# Fitting a nanobody to a BlaI/MecI/CopY family regulator

How can a binder cover exposed hydrophobic side chains while also satisfying the charges and backbone groups beside them? That is the problem at this site on a BlaI/MecI/CopY family transcriptional regulator from unclassified Candidatus Bathyarchaeota, where isoleucine-rich strands lie near a basic helix end. All structures and outcomes here are computed, not measured, and real binding may differ.

Target sequence: MSTSIQTLTQTKVKVLQPSEPTGRKEEYPTLSLPPNASCPDVIVELLKTDWGRKAPRTLNEIMEAMKLNALHYPKGTVSGRLADMTKKGVLRRIQTERGYGYILIKP

Starting nanobody: QVQLQESGGGLVQPGGSLRLSCAASGSDLSNVHIGWYRQAPGKQREPVAISLPGGGKAYAEPVKGRFTISRDNAQNKVYLQMNSLKPEDTAVYYCWLLNVEKYSESWGQGTQVTVSS

The two are predicted to dock like this:
Amino acid sequence: MSTSIQTLTQTKVKVLQPSEPTGRKEEYPTLSLPPNASCPDVIVELLKTDWGRKAPRTLNEIMEAMKLNALHYPKGTVSGRLADMTKKGVLRRIQTERGYGYILIKP
Amino acid sequence: QVQLQESGGGLVQPGGSLRLSCAASGSDLSNVHIGWYRQAPGKQREPVAISLPGGGKAYAEPVKGRFTISRDNAQNKVYLQMNSLKPEDTAVYYCWLLNVEKYSESWGQGTQVTVSS
């Protein structure tokens, strides 16, 4: 019940990292997909959301979004699908400060 | 229809600077990815710098720290400040826009940047 106190102590770390993970749990999309949805379909639906439209999303961000929606795929599976979809022109890969991110080009 | 017009290219010596400009018409910039790709002779077109709808920026590794993208949403323009230019930066630079609601891409006609000693 006292989680609000912890958040106040967090503010004293300002110098630490501008890459502070404050945005990772905040604003992650909520998907309405069946639990047996395919990995490529989940990737498309994530990247169609406002969250996916606003910025290139990295493998780690995509996997966190999947996890928060109770959708679980091995990292190698997600990584392989992203590469394949990029090769096919469905996605575009762009270097970001957190590594390569992906943008949906053709849903 | 969205149209993109680049300017600011030219010939420059290694270590020099150039500022590219892209004027957009037919769309405001509030809900677009907009930025720059380049294509060197014999190579595929590659992303250089992109200004994100949310205010962030993305840079290709070879240009990080040397190039700066900025936008002026009121003027519907995006800029690429290119410092510490190297011969490997020689390419045609294309303005690129992706409308995130329509999934439509727009490309400019390109502006030549030549870095030669």

Numbering is sequential along each chain, with no antibody scheme. Residues belong to the binder unless described as the target's.

## H33I+L52S

Predicted binding is essentially unchanged, and the starting design stays. His33 in CDR1 hydrogen-bonds to the backbone of target Arg53 and rests against target Ala55 and Ile103, while Leu52 in CDR2 covers target Ala55 and Pro56. Both replacements only graze the surface. New packing by Ile50 and Glu105 may compensate.

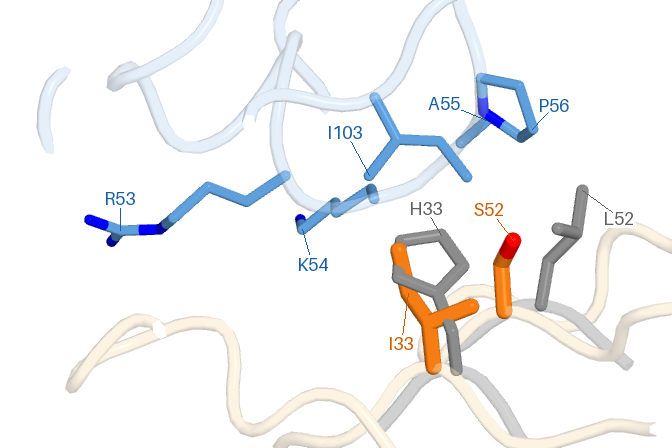
H33I+L52S, with old side chains in gray, new ones in orange, and target residues, including Arg53, Ala55, Pro56 and Ile103, in blue. These views use one predicted model apiece and draw its polar contacts as dashes; some don't hold up in repeat predictions, and the text doesn't count them.

## Y59L+Y103G

This pair is predicted to diminish binding severely. Tyr103 in CDR3 lies against target Leu104, Ile105 and Pro107, whereas Tyr59 in CDR2 merely brushes target Gln95. The design cannot be placed reliably on the target, plausibly because glycine leaves that hydrophobic patch uncovered.

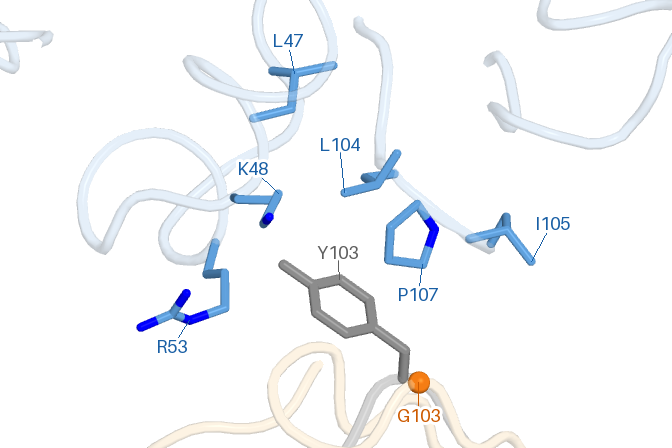
Y103G beside target Leu104, Ile105 and Pro107.

## L52V+Y103A

Predicted affinity is far lower than for the starting design, and no dependable binding orientation emerges. Valine shortens the side chain facing target Ala55 and Pro56, while alanine offers only a methyl group in place of the Tyr103 ring.

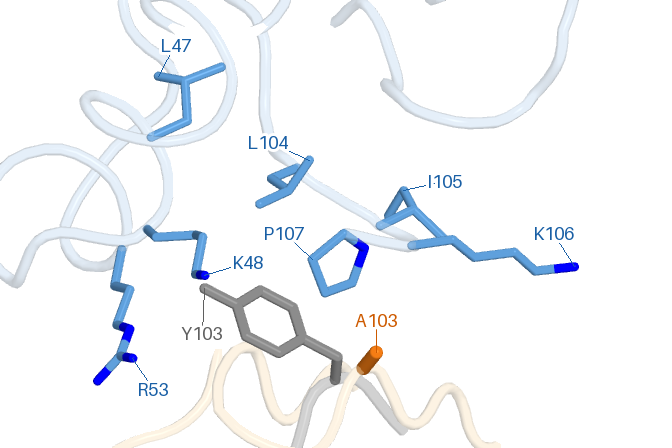
Y103A, laid onto the earlier pose, near target Leu104, Ile105 and Pro107.

## G54I+Y103K

The modelled interface deteriorates sharply, leaving the binder's position uncertain. Gly54 in CDR2 has no regular target partner, although isoleucine could restrict its loop. Lysine supplies length at position 103, but its flexible, charged side chain probably suits the nonpolar patch poorly.

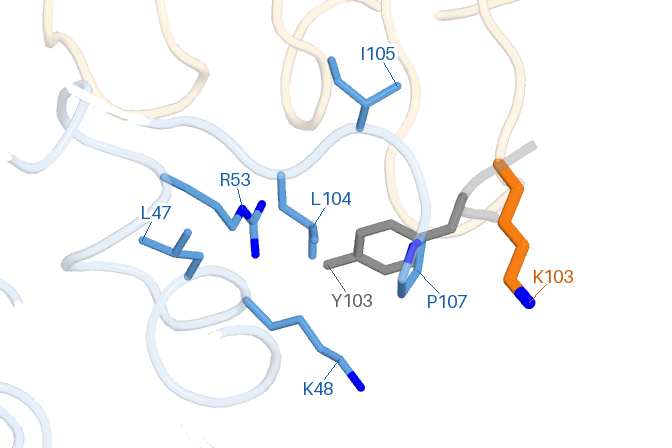
Y103K with target Arg53, Leu104, Ile105 and Pro107.

## Y59H+Y103N

Predicted binding is greatly reduced, again without a trustworthy complex. Histidine alters a marginal contact, while asparagine puts a small polar group where a broad ring sat. Every design lacking Tyr103 so far also carries another replacement, but the shared pattern implicates the lost ring. The starting sequence remains the best design so far.

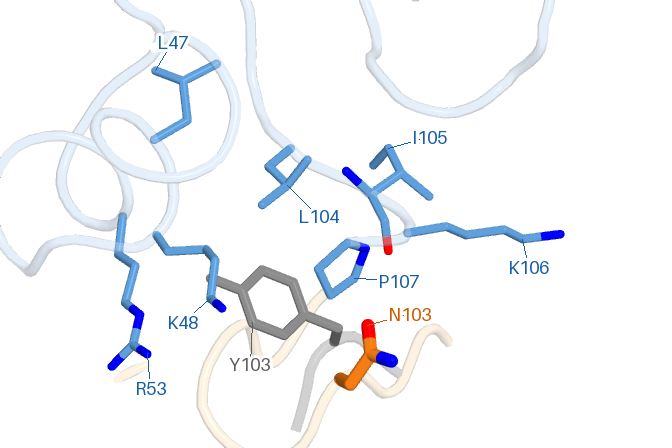
Y103N, superimposed on the earlier pose, near target Leu104, Ile105 and Pro107.

## L29I+H33Y

This pair is predicted to boost binding, and both CDR1 replacements are carried forward. The binder shifts, and Tyr33 keeps the hydrogen bond to the backbone of target Arg53, adds one to that of target Ala55, and meets target Pro56 and Ile103. A ring tipped with a hydroxyl suits this mixture of nonpolar surface and exposed backbone. Position 29 makes no consistent contact before or after, so Tyr33 is the likelier contributor, though the effects are not separated.

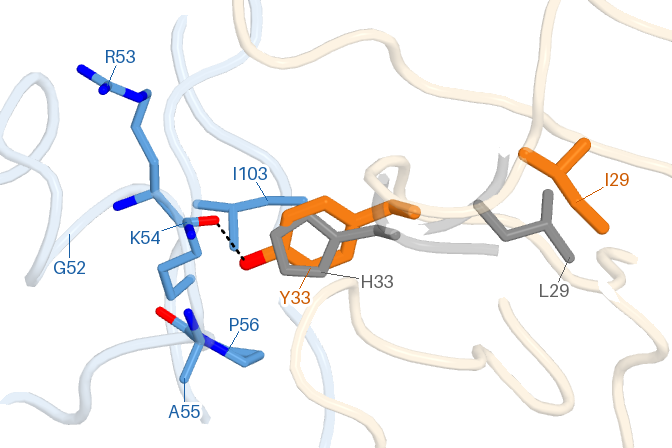
L29I+H33Y with target Arg53, Ala55, Pro56 and Ile103.

## Y33I

Against the new best design so far, predicted affinity is much lower. The binder moves, and Ile33 retains only the packing against target Ile103, since its side chain cannot hydrogen-bond. Isoleucine is tolerated in place of histidine in H33I+L52S, so the loss here probably reflects what tyrosine adds, including its bond to target Ala55.

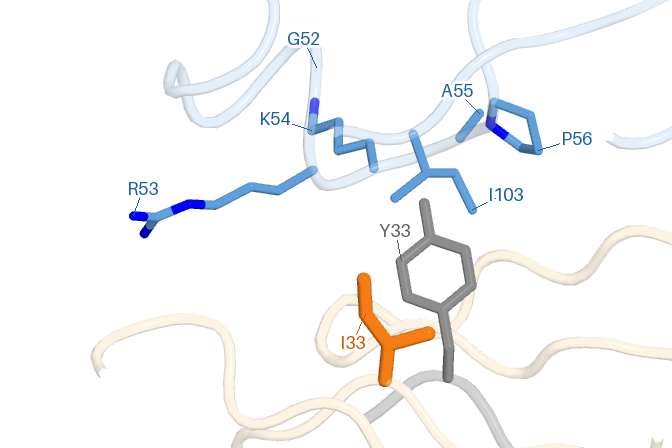
Y33I beside target Arg53, Ala55, Pro56 and Ile103.

## L98F

The modelled interface improves greatly, and L98F is kept. Leu98 in CDR3 packs against target Ile105 alone, whereas phenylalanine spans target Ile103 and Ile105. Its broad face probably covers these neighbouring strand residues more fully. As the binder resettles, Tyr33 gains contact with target Ala55, and Glu105 takes over from Tyr103 against target Ile105.

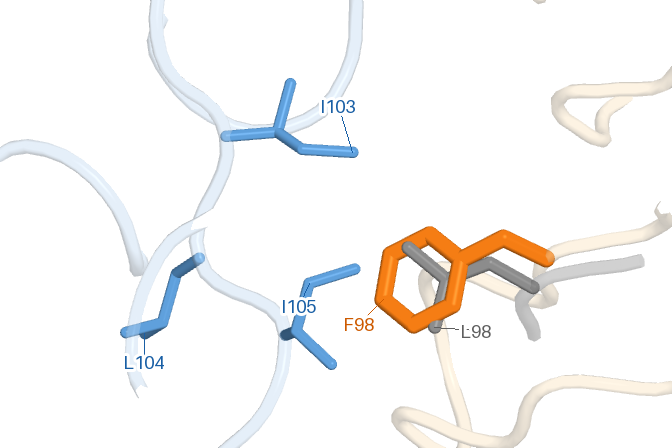
L98F next to target Ile103, Leu104 and Ile105.

## L52Y+E101I

Predicted binding is about the same, so neither replacement is adopted. Tyr52 reaches target Ala55 as well as Pro56, Ile101 in CDR3 leans on target Arg53 where glutamate hardly reached it, and Gly54 gains a backbone hydrogen bond with target Lys54. Losses may cancel these gains, including the hydrogen bonds from Tyr33 to target Arg53 and from framework Tyr37 to target Arg92.

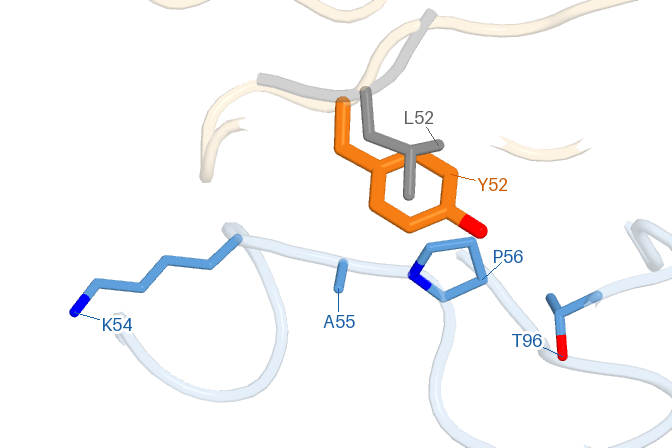
L52Y near target Lys54, Ala55, Pro56 and Thr96.

## I50Y+F98L

These replacements are predicted to diminish binding substantially. Position 50 in CDR2 still contacts target Ile94, and Leu98 still reaches target Ile103 and Ile105. However, the binder shifts, Tyr33 loses its bond to target Arg53, and Pro53 leaves target Lys54. Undoing L98F is a likely cause, though the bulkier Tyr50 may contribute.

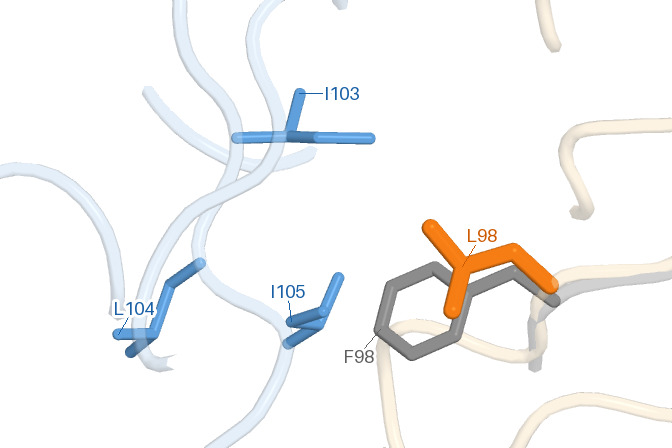
F98L beside target Ile103, Leu104 and Ile105.

## W96D+F98W

The modelled interface deteriorates markedly. In CDR3, Asp96 forms a salt bridge with target Arg92, which Trp96 only skimmed, but Trp98 gives up target Ile103. In the shifted complex, Tyr33 also loses its hydrogen bond to target Ala55 and its packing against target Ala55 and Pro56. A new charge pair apparently cannot repay this disruption.

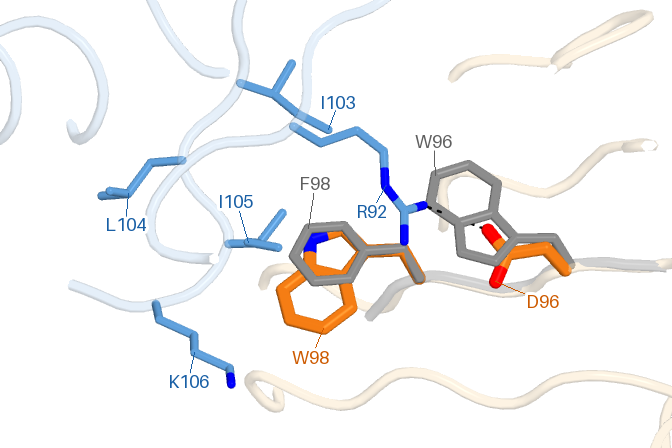
W96D+F98W, with the old binder laid onto the new pose, near target Arg92, Ile103 and Ile105.

## I50V+E105G

Predicted affinity is far lower, and the model finds no convincing arrangement. Glycine removes the salt bridge from CDR3 Glu105 to target Arg92, along with its contact with target Ile105. Valine trims the side chain facing target Ile94. Either loss could matter.

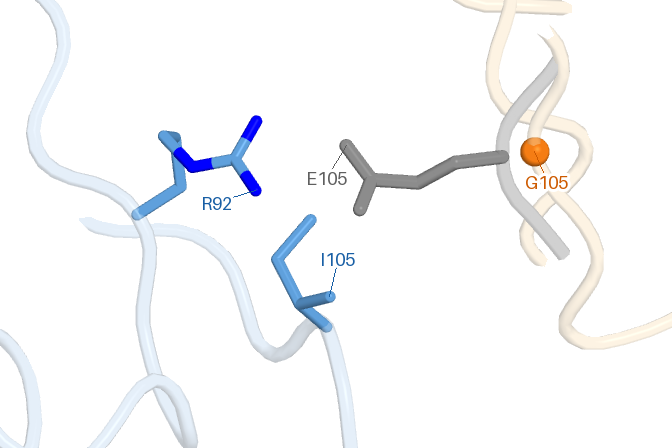
E105G, placed on the earlier pose, with target Arg92 and Ile105.

## E101Q

Predicted binding is effectively unchanged. Gln101 hydrogen-bonds to target Arg53, which Glu101 scarcely contacts, and Tyr103 bonds to the same arginine. Such bonds may gain little because they replace bonds to water. The best design so far remains L29I+H33Y+L98F.

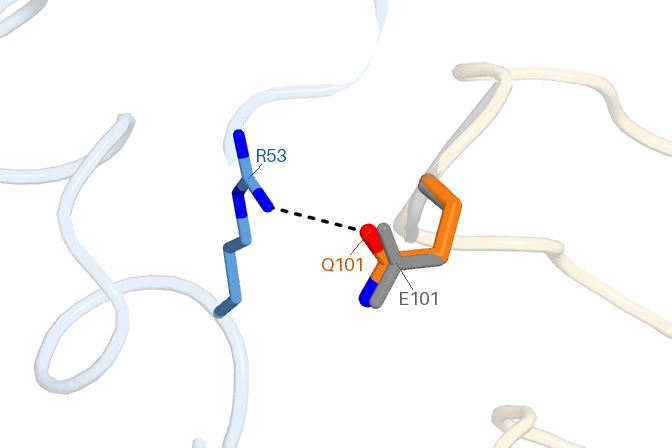
E101Q beside target Arg53.

## A58L+V100S

Predicted affinity is higher, and both replacements are retained. In CDR2, Ala58 only grazes target Ile94 and Gln95, whereas the longer leucine settles against target Pro56 and Thr96. In CDR3, Ser100 preserves valine's packing against target Arg53 and adds a hydrogen bond to its backbone. Tyr33 trades packing against target Ala55 and Pro56 for target Arg53, and Tyr37 loses its bond to target Arg92. The net gain could come from nonpolar coverage, the new hydrogen bond, or both.

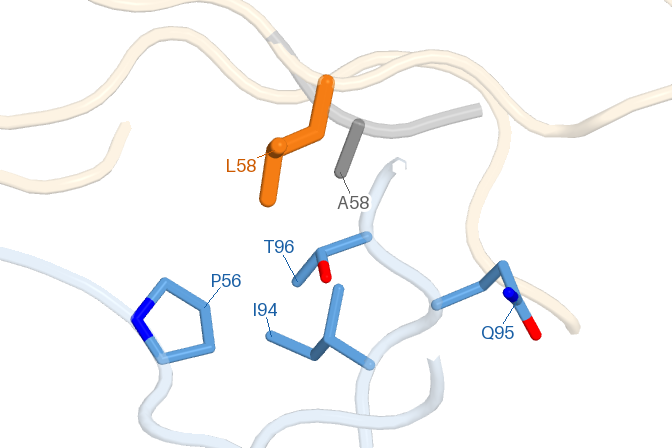
A58L among target Pro56, Ile94, Gln95 and Thr96.

## L52T+G54D

Predicted binding holds roughly level, and the pair is set aside. Thr52 largely surrenders leucine's contact with target Ala55 and Pro56, which Tyr33 picks up. Asp54 lies against target Lys54 and forms a backbone-to-backbone hydrogen bond with it, while Glu101 loses a salt bridge to target Arg53 present in the best design so far. The exchanges appear to balance.

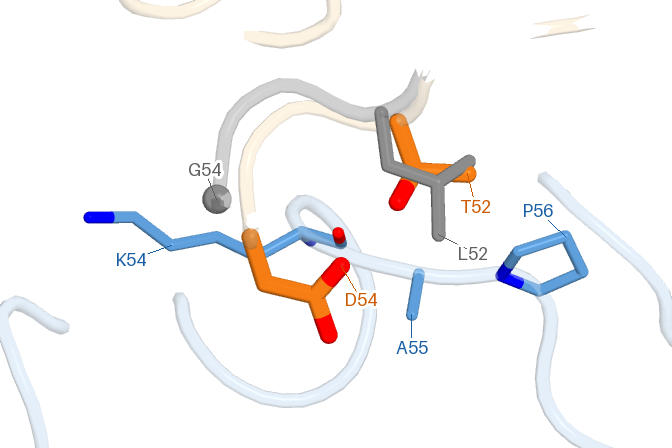
L52T+G54D with target Lys54, Ala55 and Pro56.

## L58V+Y103M

Predicted binding is reduced. The shorter Val58 keeps target Thr96 but loses target Pro56, and the Glu101 salt bridge disappears. Met103 covers target Leu104, Ile105 and Pro107, so a long nonpolar side chain may partly substitute for tyrosine. The cost cannot be assigned to either replacement alone.

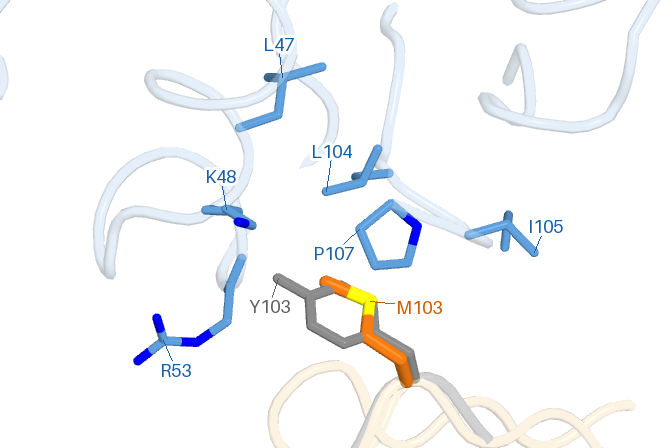
Y103M near target Leu104, Ile105 and Pro107.

## F98L+Y103A

The modelled interface deteriorates severely. Leu98 still reaches target Ile103 and Ile105, though with a smaller side chain, and Ala103 loses tyrosine's packing against target Leu104 and Pro107. Ser100 and Glu101 also lose their polar links to target Arg53. The result fits the earlier signs that both rings matter.

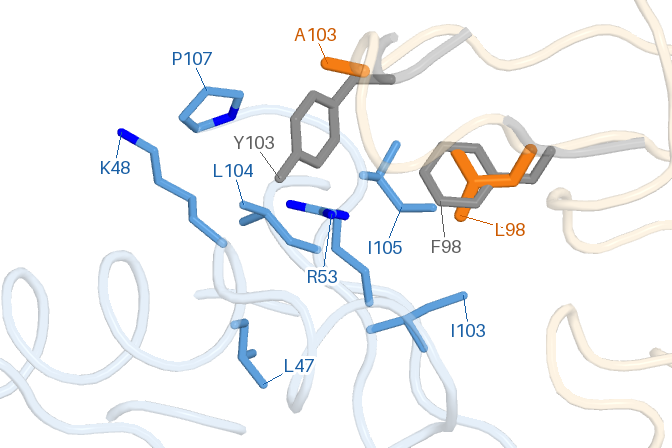
F98L+Y103A with target Arg53, Ile103, Leu104, Ile105 and Pro107.

## L29I+H33Y+A58L+L98F+V100S

This combination is the best design overall, with a confidently modelled interface and much higher predicted affinity than the start.

Final sequence: QVQLQESGGGLVQPGGSLRLSCAASGSDISNVYIGWYRQAPGKQREPVAISLPGGGKLYAEPVKGRFTISRDNAQNKVYLQMNSLKPEDTAVYYCWLFNSEKYSESWGQGTQVTVSS

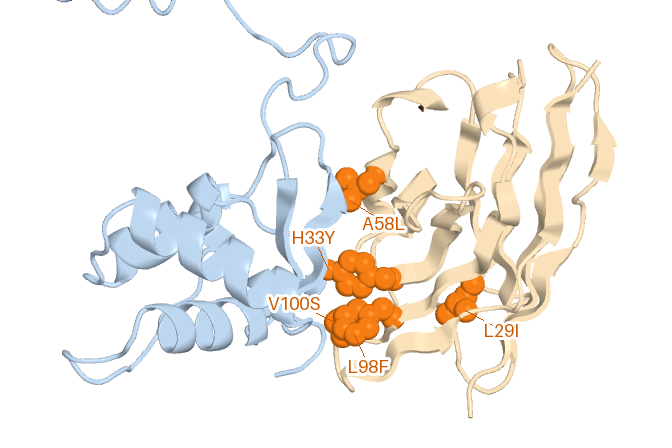
The final complex, with the target in pale blue, the binder in pale orange, and side chains that differ from the start as orange spheres.

## What this target wants from a binder

The predictions favor aromatic coverage of the target's hydrophobic surface. The clearest case is Phe98 across target Ile103 and Ile105. Tyr103 covers target Leu104 and Pro107, while Tyr33 combines packing with hydrogen bonds to the target backbone at Arg53 and Ala55.

Around these rings, the favored design places aliphatic Ile50 against target Ile94 and Leu58 against target Pro56 and Thr96. The small hydroxyl side chain of Ser100 sits by target Arg53, and acidic Glu105 pairs with target Arg92. Support for these four comes only from paired replacements. Positions 52 and 101 appear more permissive.

The predictions argue against small or charged residues at 103, isoleucine in place of Tyr33, leucine at 98, and the pairs W96D+F98W and I50V+E105G. An added hydrogen bond or salt bridge does not ensure higher predicted affinity, so each should be weighed against the contacts lost elsewhere.